The target is a response regulator transcription factor from an Anaerolineae bacterium, possibly just one domain of it: MSKVRVILADNESQVRQALHILLDHEMNMLVVGEASDAESLVEQTQISLPDLVLLDWELPGLSPTDPLSTLRSTCPNLQVIALSDWPGGQRQAIKAGANAFVSKVDSPERLLNALHAMDTKIKNS

The starting design is an 89-residue minibinder: MSEFAKVEKIEREGDKVVVYARRDGELIRLEAPLKTEAKKKFADEIVKNQKDKKYSAYKKGDYYYLELPGSKNMIIRQAFFVAFKLKAQ

Folding the sequences together gives this model.
């Protein structure tokens, strides 16, 4: 059974490194790319054809009105977990097409639970 | 209260991170293995930027856990907990 293929998209290298550590330690997922802005995210998605993006919802260059359409033109089934420290961001992120939302300031169990649910979802499709 | 040690220096030594901390006046040497490239990169950034930060080490059982007090990013804090489970030497 192949690993879920993940891109880490956040403008802060320390956050990307922390996410990588948690995925390696807690999940059976493979990091196949990293992006620090929307342009490089599109590029990495085209190169890697990932299953999942962990996406900082404040990523520089992300479209405010249609943030996921370009990604999904390449990867129609791409799953997106939106990450944000903005308390009201969940409703907007889900409306914009994110499959899940996790607050960076909440308990890390929320991220781990979202990752486990996503792993199950992707592997059962 | 005596369960916290004030970190005085963090170093990279090969495939391990070494933390020098002071607990109740006594200097202790703590270390953890860095078994993955992600942990090595994380440790290297910490070593590089440590003068701007006030780390502590919390003792629980036979281990110390490296902490950055005041961080609100729980992803980063959990990564510290997972990566830097330190043993006294």
């Amino acid at each position: 059974m192949s690993k879920v293929r993940v891109i880490l998209a956040d403008n802060e290298s320390q956050v990307r490194q922390a996410l990588h550590i948690l995925l390696d330690h807690e999940m059976n997922m493979l990091v196949v790319g990293e992006a620090s802005d929307a342009e490089s995210l599109v590029e990495q998605t085209q190169i890697s054809l990932p299953d999942l993006v962990l996406l900082d919802w404040e990523l520089p260059g992300l479209s405010p009105t249609d943030p996921l359409s370009t990604l999904r033109s390449t990867c129609p089934n791409l799953q997106v977990i939106a990450l944000s420290d903005w308390p009201g961001g969940q409703r907007q992120a889900i409306k914009a097409g994110a499959n899940a939302f996790v607050s960076k300031v909440d308990s890390p169990e929320r991220l781990l639970n979202a990752l486990h649910a996503m792993d199950t979802k992707i592997k059962n499709s | 209260m005596s369960e916290f040690a004030k970190v005085e220096k963090i170093e990279r030594e090969g495939d391990k991170v070494v933390v020098y901390a002071r607990r109740d006046g006594e200097l202790i040497r703590l270390e953890a293995p860095l078994k993955t490239e992600a942990k090595k990169k994380f440790a290297d950034e910490i070593v590089k930027n440590q003068k701007d930060k006030k780390y502590s080490a919390y003792k629980k059982g036979d281990y110390y856990y490296l902490e950055l007090p005041g961080s609100k990013n729980m992803i980063i804090r959990q990564a510290f907990f997972v990566a830097f489970k330190l043993k006294a030497q």

The site centres on the target's helical stretch from Ser13 to His25, with a neighbouring patch from Lys104 to Leu111. The binder meets it with two helices, the first using Ala38, Phe42 and Glu45, the second using residues between Met74 and Ala83. All structures and outcomes here are model predictions, untested by experiment.

What happens with valine in place of the binder's Ala79, which rests against the target's Ala18, Ile21 and Leu22? The variant scores far below the start, and the model cannot place it reliably on the target. The patch is hydrophobic, but probably too snug for a branched side chain.

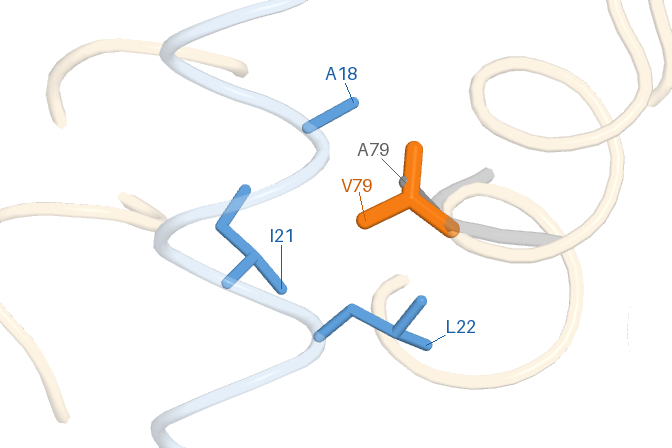
Valine in place of Ala79 near the target's Ala18, Ile21 and Leu22, with the old side chain gray, the new one orange and target residues blue. Throughout, dashed lines are the polar contacts of just the one model drawn; the text counts only contacts that most of the models share.

How does the binder fare with glutamate in place of Ala38, serine in place of Ala43 and lysine in place of Met74? Ala38 touches the target's His20, and Ala43 has no regular partner. Met74 lies against the target's Val105, Asp106 and Pro108, with a backbone hydrogen bond to Lys104. Predicted affinity is far lower, and no convincing complex emerges. The step cannot separate the three swaps.

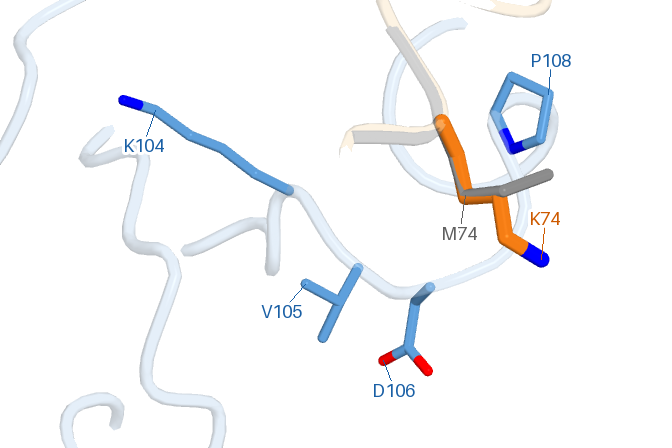
Lysine in place of Met74, with the target's Lys104, Val105, Asp106 and Pro108.

What about leucine in place of both Phe42 and Met74? Phe42 covers the target's Gln14 and Ile21, while Met74 sits along the Lys104 loop. This ranks worse. Both leucines keep the old partners, and Leu74 adds the target's Ser107, so the contacts leave the decline unexplained.

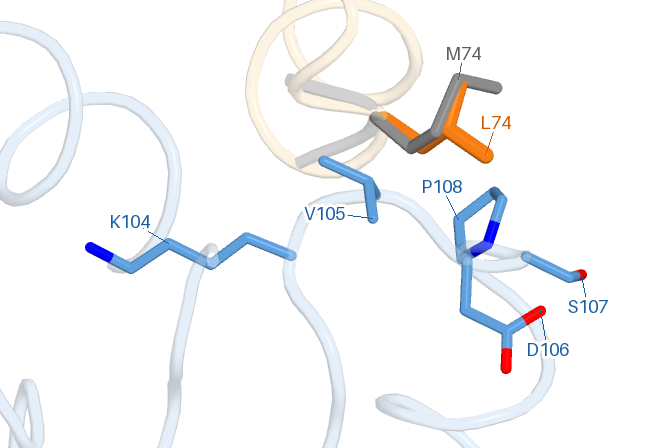
Leucine in place of Met74, beside target residues Lys104 through Pro108.

Suppose serine goes in place of the binder's Ile75, which nestles among the target's Ala18, Leu19 and Leu111? The predicted effect is strongly negative, and the binder's position becomes uncertain. A small polar side chain likely leaves this greasy hollow unfilled.

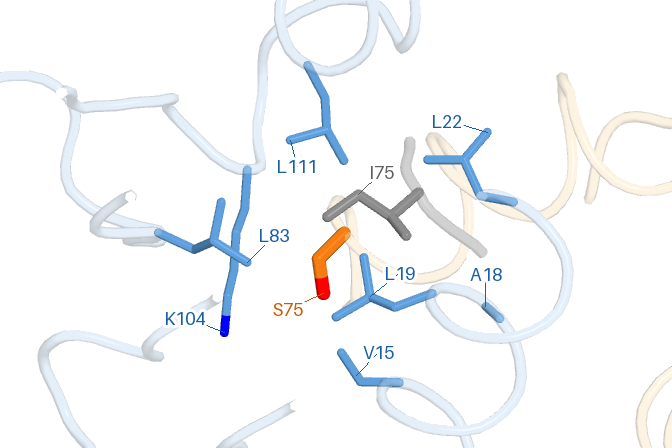
Serine in place of Ile75, amid target residues including Ala18, Leu19 and Leu111.

What comes of glycine in place of Ala38, histidine in place of Lys41 and tyrosine in place of Phe42? Ala38 meets the target's His20, Lys41 grazes Gln17, and Phe42 contacts Gln14 and Ile21. The variant ranks far worse, with no dependable binding arrangement. Glycine may loosen the helix, or tyrosine's hydroxyl may fit poorly, but neither is tried alone.

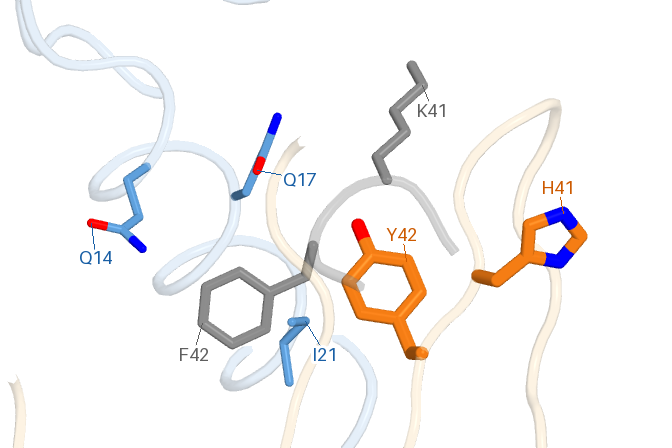
Tyrosine in place of Phe42 and histidine in place of Lys41, overlaid on the earlier pose near the target's Gln14, Gln17 and Ile21.

And serine in place of Lys53, a binder loop residue with no lasting target contact? The design scores about the same. Ser53 also stays clear of the target, which probably explains the indifference, although Phe42 picks up the target's Gln17. The start remains the best design so far.

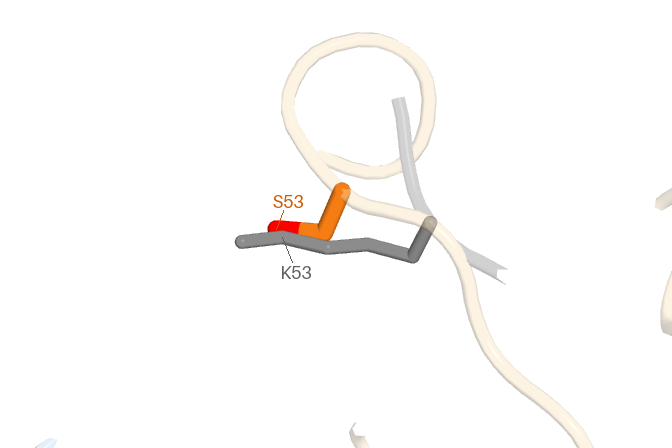
Serine in place of Lys53, with no target residue close enough to be drawn.

What follows from lysine in place of Met74 together with leucine in place of Ile76? Met74 lines the target's Lys104 loop, and Ile76 touches its Gln14 and Val15. The modelled interface improves, and both swaps are kept. Lys74 retains the backbone bond but lets go of Pro108, while Leu76 touches only Gln14. Elsewhere, the binder's Phe42 gains the target's Gln17 and Ala18, and its Tyr55 hydrogen-bonds to Gln14. The benefit may come from this resettling. Lys74 is evidently acceptable here, despite its earlier showing in other company.

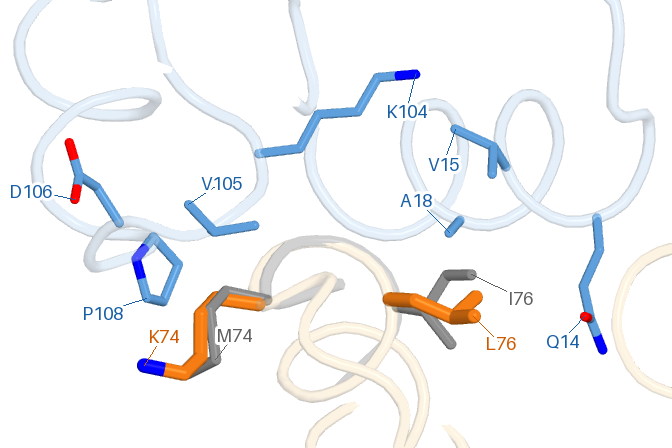
Lysine in place of Met74 and leucine in place of Ile76, with target residues including Gln14, Val15, Lys104 and Asp106.

How about arginine in place of the binder's Gln78, which leans on the target's Leu22 and Pro108? Predicted affinity is much higher, making this the best design so far. Arg78 keeps both contacts and adds salt bridges to the target's Glu26 and Glu109, though Ala79 loses touch with Leu22. Arginine seems well matched to a hydrophobic spot with an acidic rim: its long stem packs while its positive tip reaches the glutamates.

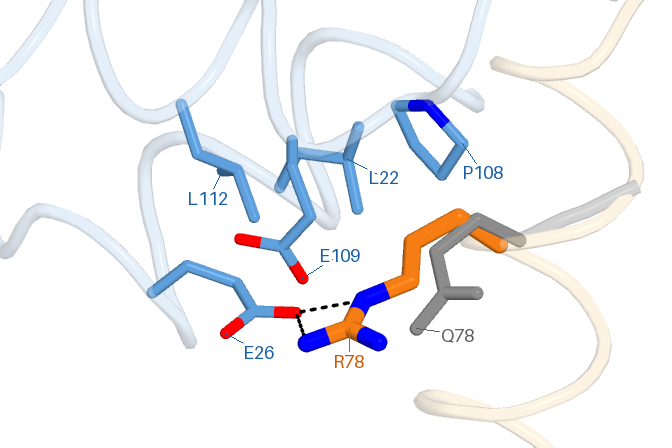
Arginine in place of Gln78, with the target's Leu22, Glu26, Pro108, Glu109 and Leu112.

What does arginine do in place of Asn73, a binder loop residue that only brushes the target's Val15 and Lys104? It scores far below the best design so far, and the model finds no trustworthy placement. A bulky positive group near Lys104 could be awkward in this version of the binder, but there are no contacts to confirm that.

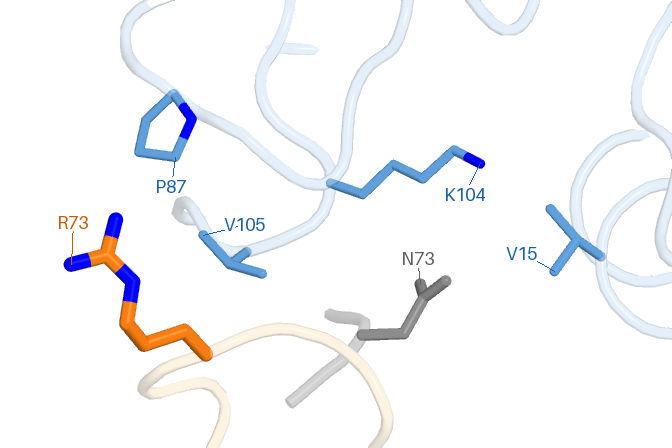
Arginine in place of Asn73, overlaid on the earlier pose near the target's Val15, Pro87, Lys104 and Val105.

What if glutamine stands in place of the binder's Lys41, which by now lies against the target's Gln17 and forms a salt bridge with Glu34? The modelled interface deteriorates sharply. Gln41 merely skims Gln17 and His20, and losing the charge pair is the likely cost.

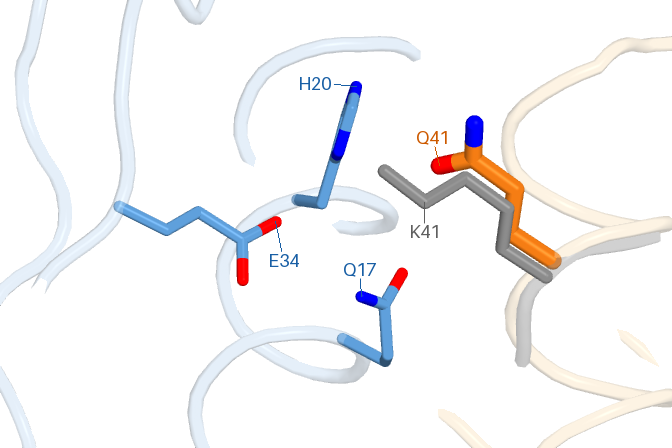
Glutamine in place of Lys41, with the target's Gln17, His20 and Glu34.

What results from aspartate in place of Glu45, arginine in place of Asn73 and isoleucine in place of Val82? Glu45 hydrogen-bonds to the target's Ser13 and touches Gln14, Asn73 brushes Val15 and Lys104, and Val82 rests on His25. The combination ranks better, and all three swaps carry forward.

Asp45 keeps the hydrogen bond and packs against the target's Ser13 and Gln17. Ile82 spreads across Ile21, His25 and Glu26, while Ile75 gives up Leu111. Arg73 lies on Val15 and forms salt bridges with Glu12 and Asp85, despite the positive Lys104 nearby. Since that arginine fared badly alone, its value appears to depend on one or both accompanying swaps.

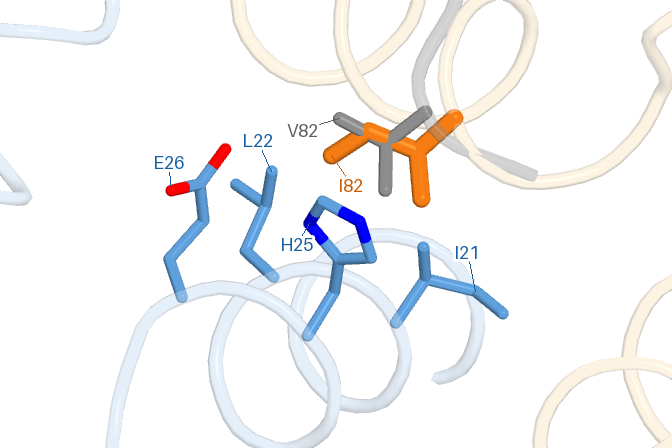
Isoleucine in place of Val82, with the target's Ile21, Leu22, His25 and Glu26.

How do asparagine in place of Asp45 and alanine in place of Asn49 compare? Asp45 engages the target's Ser13 and Gln17, while Asn49 hardly reaches Ser13. The predicted effect is heavily negative. Asn45 hydrogen-bonds to both Ser13 and Gln14, Ala49 grazes Gln14, and the binder's Ala83 loses Ile21. The charge at 45 may matter, but the contacts offer no clear explanation.

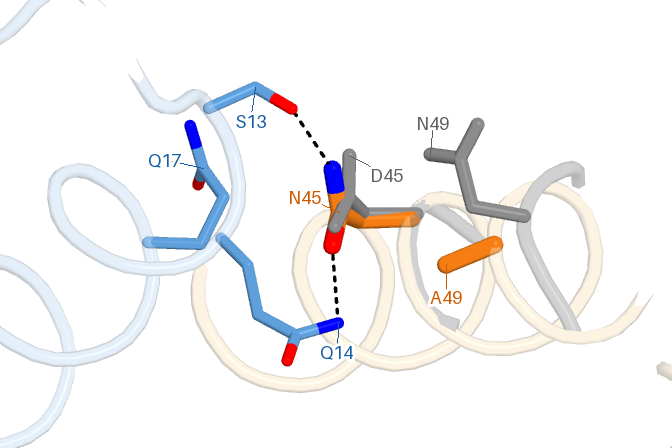
Asparagine in place of Asp45 and alanine in place of Asn49, with the target's Ser13, Gln14 and Gln17.

What about valine in place of Lys39, lysine in place of Arg73 and glutamine in place of Ile82? Lys39 touches the target's Ile21, Arg73 pairs with Glu12 and Asp85, and Ile82 covers Ile21, His25 and Glu26. The variant scores well below the best design so far. Val39 keeps its contact and Lys73 both salt bridges, but Gln82 leaves Ile21 and hydrogen-bonds to Glu26. The binder's first helix also loses contacts, including Lys41's bridge to the target's Glu34. These losses plausibly add up, though no single swap can be blamed.

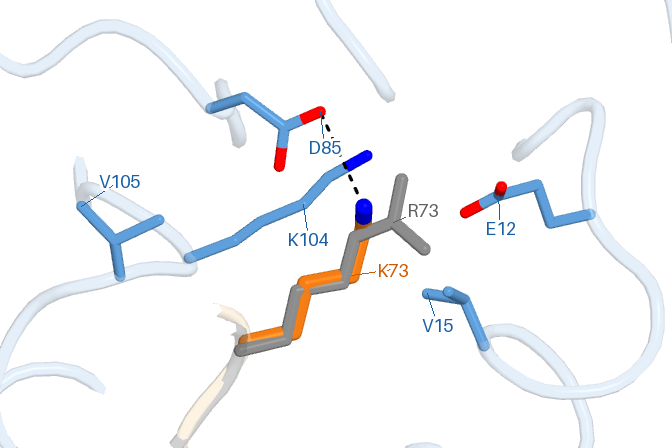
Lysine in place of Arg73, with the target's Glu12, Val15, Asp85, Lys104 and Val105.

What happens with serine alone in place of the binder's Arg73, the partner of the target's Glu12, Asp85 and Val15? Predicted affinity is far lower. Ser73 holds on to none of them, and the binder's Ala38, Asp45 and Lys74 each shed a contact too. In this setting, the arginine's reach and charge seem to steady the wider interface.

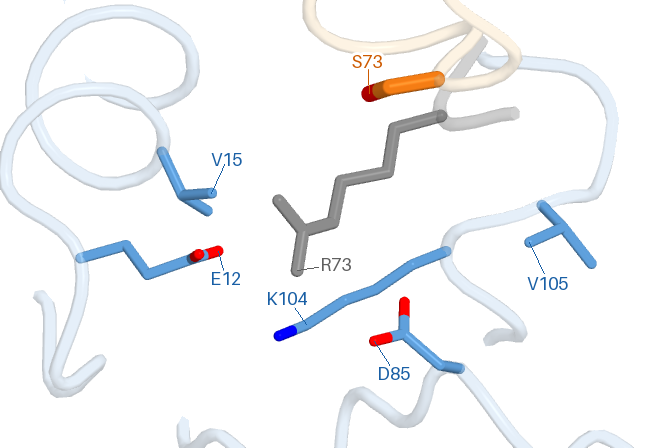
Serine in place of Arg73, with the target's Glu12, Val15, Asp85, Lys104 and Val105.

Where do histidine in place of Leu68, leucine in place of Lys72 and aspartate in place of Ile75 lead? Leu68 skims the target's Gln14, Lys72 touches Val105, and Ile75 now sits against Leu19, Leu22 and Lys104. The design ranks far worse and has no well-defined position on the target. Putting a charge among leucines is the prime suspect, consistent with the serine result at 75, though the other swaps may contribute.

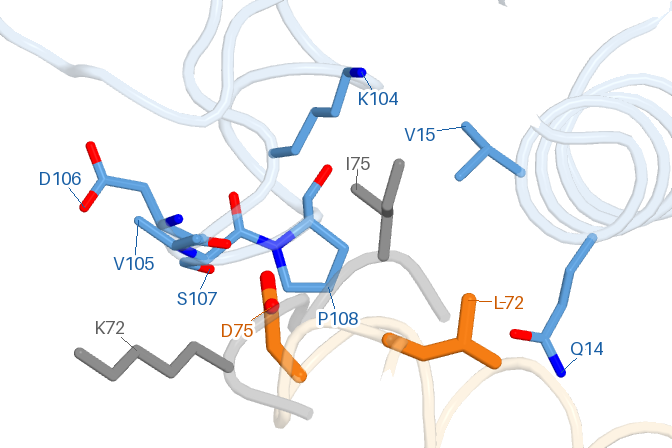
Aspartate in place of Ile75 and leucine in place of Lys72, overlaid on the earlier pose near target residues including Val15, Lys104 and Val105.

How does the design respond to glutamate in place of Lys39, glutamine in place of Phe42 and valine in place of Ala79? All three original residues touch the target's Ile21; Phe42 and Ala79 also meet Ala18, and Phe42 reaches Gln17. The predicted effect is strongly negative, with no reliable complex. Valine at 79 was already damaging alone, and removing the aromatic ring may compound the problem.

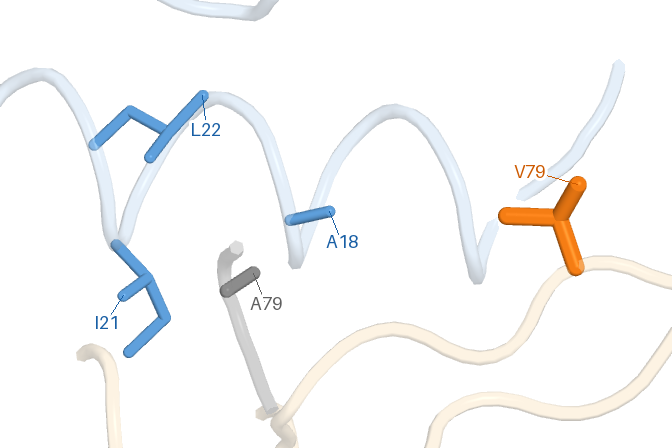
Valine in place of Ala79, overlaid on the earlier pose near the target's Ala18, Ile21 and Leu22.

What of proline in place of Leu76, which touches the target's Gln14, plus aspartate in place of Ala79, which faces its Ala18 and Ile21? Predicted affinity is much lower, and the model cannot settle on an arrangement. Proline can disrupt a helix, and aspartate pushes a charge into a tight nonpolar spot, so either could be responsible.

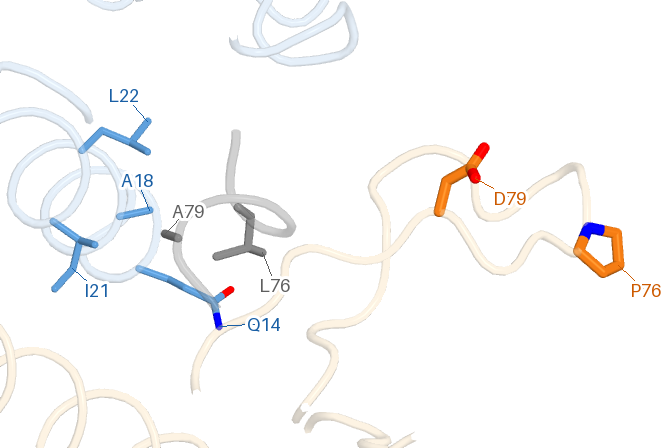
Aspartate in place of Ala79 and proline in place of Leu76, overlaid on the earlier pose near the target's Gln14, Ala18, Ile21 and Leu22.

And aspartate in place of the binder's Lys74, which contacts the target's Val105 and Asp106 and bonds to the backbone of Lys104? The modelled interface deteriorates. Asp74 touches Asp106 and Pro108 but loses Val105 and the backbone bond, while the binder's Ala83 slips off Ile21. Repulsion from Asp106 may be nudging the helix away.

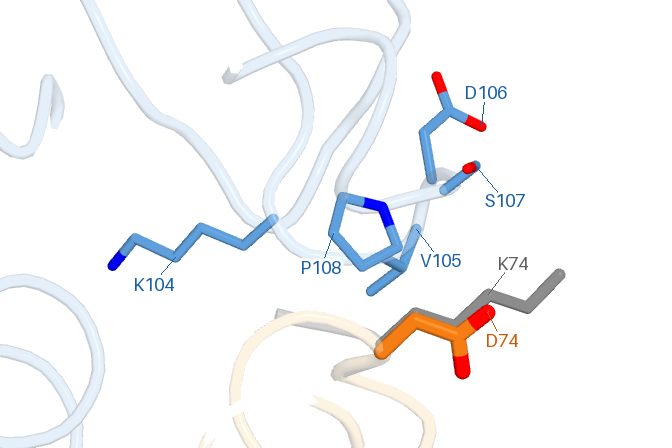
Aspartate in place of Lys74, beside target residues Lys104 through Pro108.

The best design overall carries Asp45, Arg73, Lys74, Leu76, Arg78 and Ile82. It ranks far better than the start, and its interface is predicted with confidence: MSEFAKVEKIEREGDKVVVYARRDGELIRLEAPLKTEAKKKFADDIVKNQKDKKYSAYKKGDYYYLELPGSKRKILRRAFFIAFKLKAQ

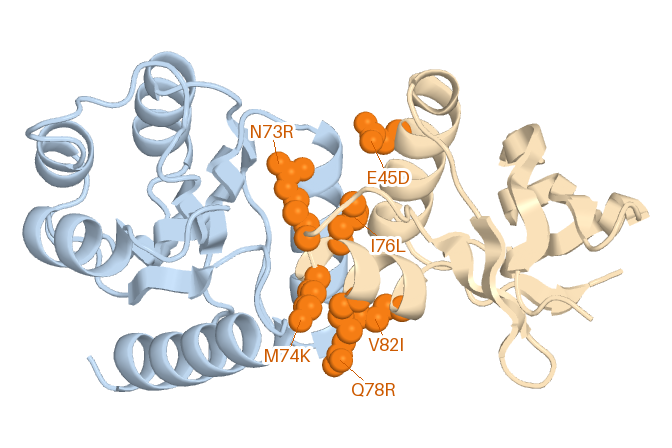
The whole final complex, with the target pale blue, the binder pale orange and side chains that differ from the start as orange spheres.

For this target, the predictions favor a closely fitted hydrophobic centre over Ala18, Leu19, Ile21 and Leu22. The binder supplies it with a substantial nonpolar side chain at 75 and a small alanine at 79, flanked by Phe42 and Ile82, whose individual contributions are less certain.

Around that centre, they favor long positive side chains aimed at the target's acids: Arg78 toward Glu26 and Glu109, Lys41 toward Glu34 and, alongside Asp45 and Ile82, Arg73 toward Glu12 and Asp85. Hydrogen bonds from the binder's Asp45 to Ser13, Tyr55 to Gln14 and the Lys74 backbone to Lys104 round out the modelled interface.

The predictions argue against polar residues at binder position 75, extra bulk at 79, a negative charge at 74, and removing the positive charge from 41 or from an engaged Arg73. They also suggest judging each swap in context, since Arg73 and Lys74 each appear in both a much poorer design and an improved one.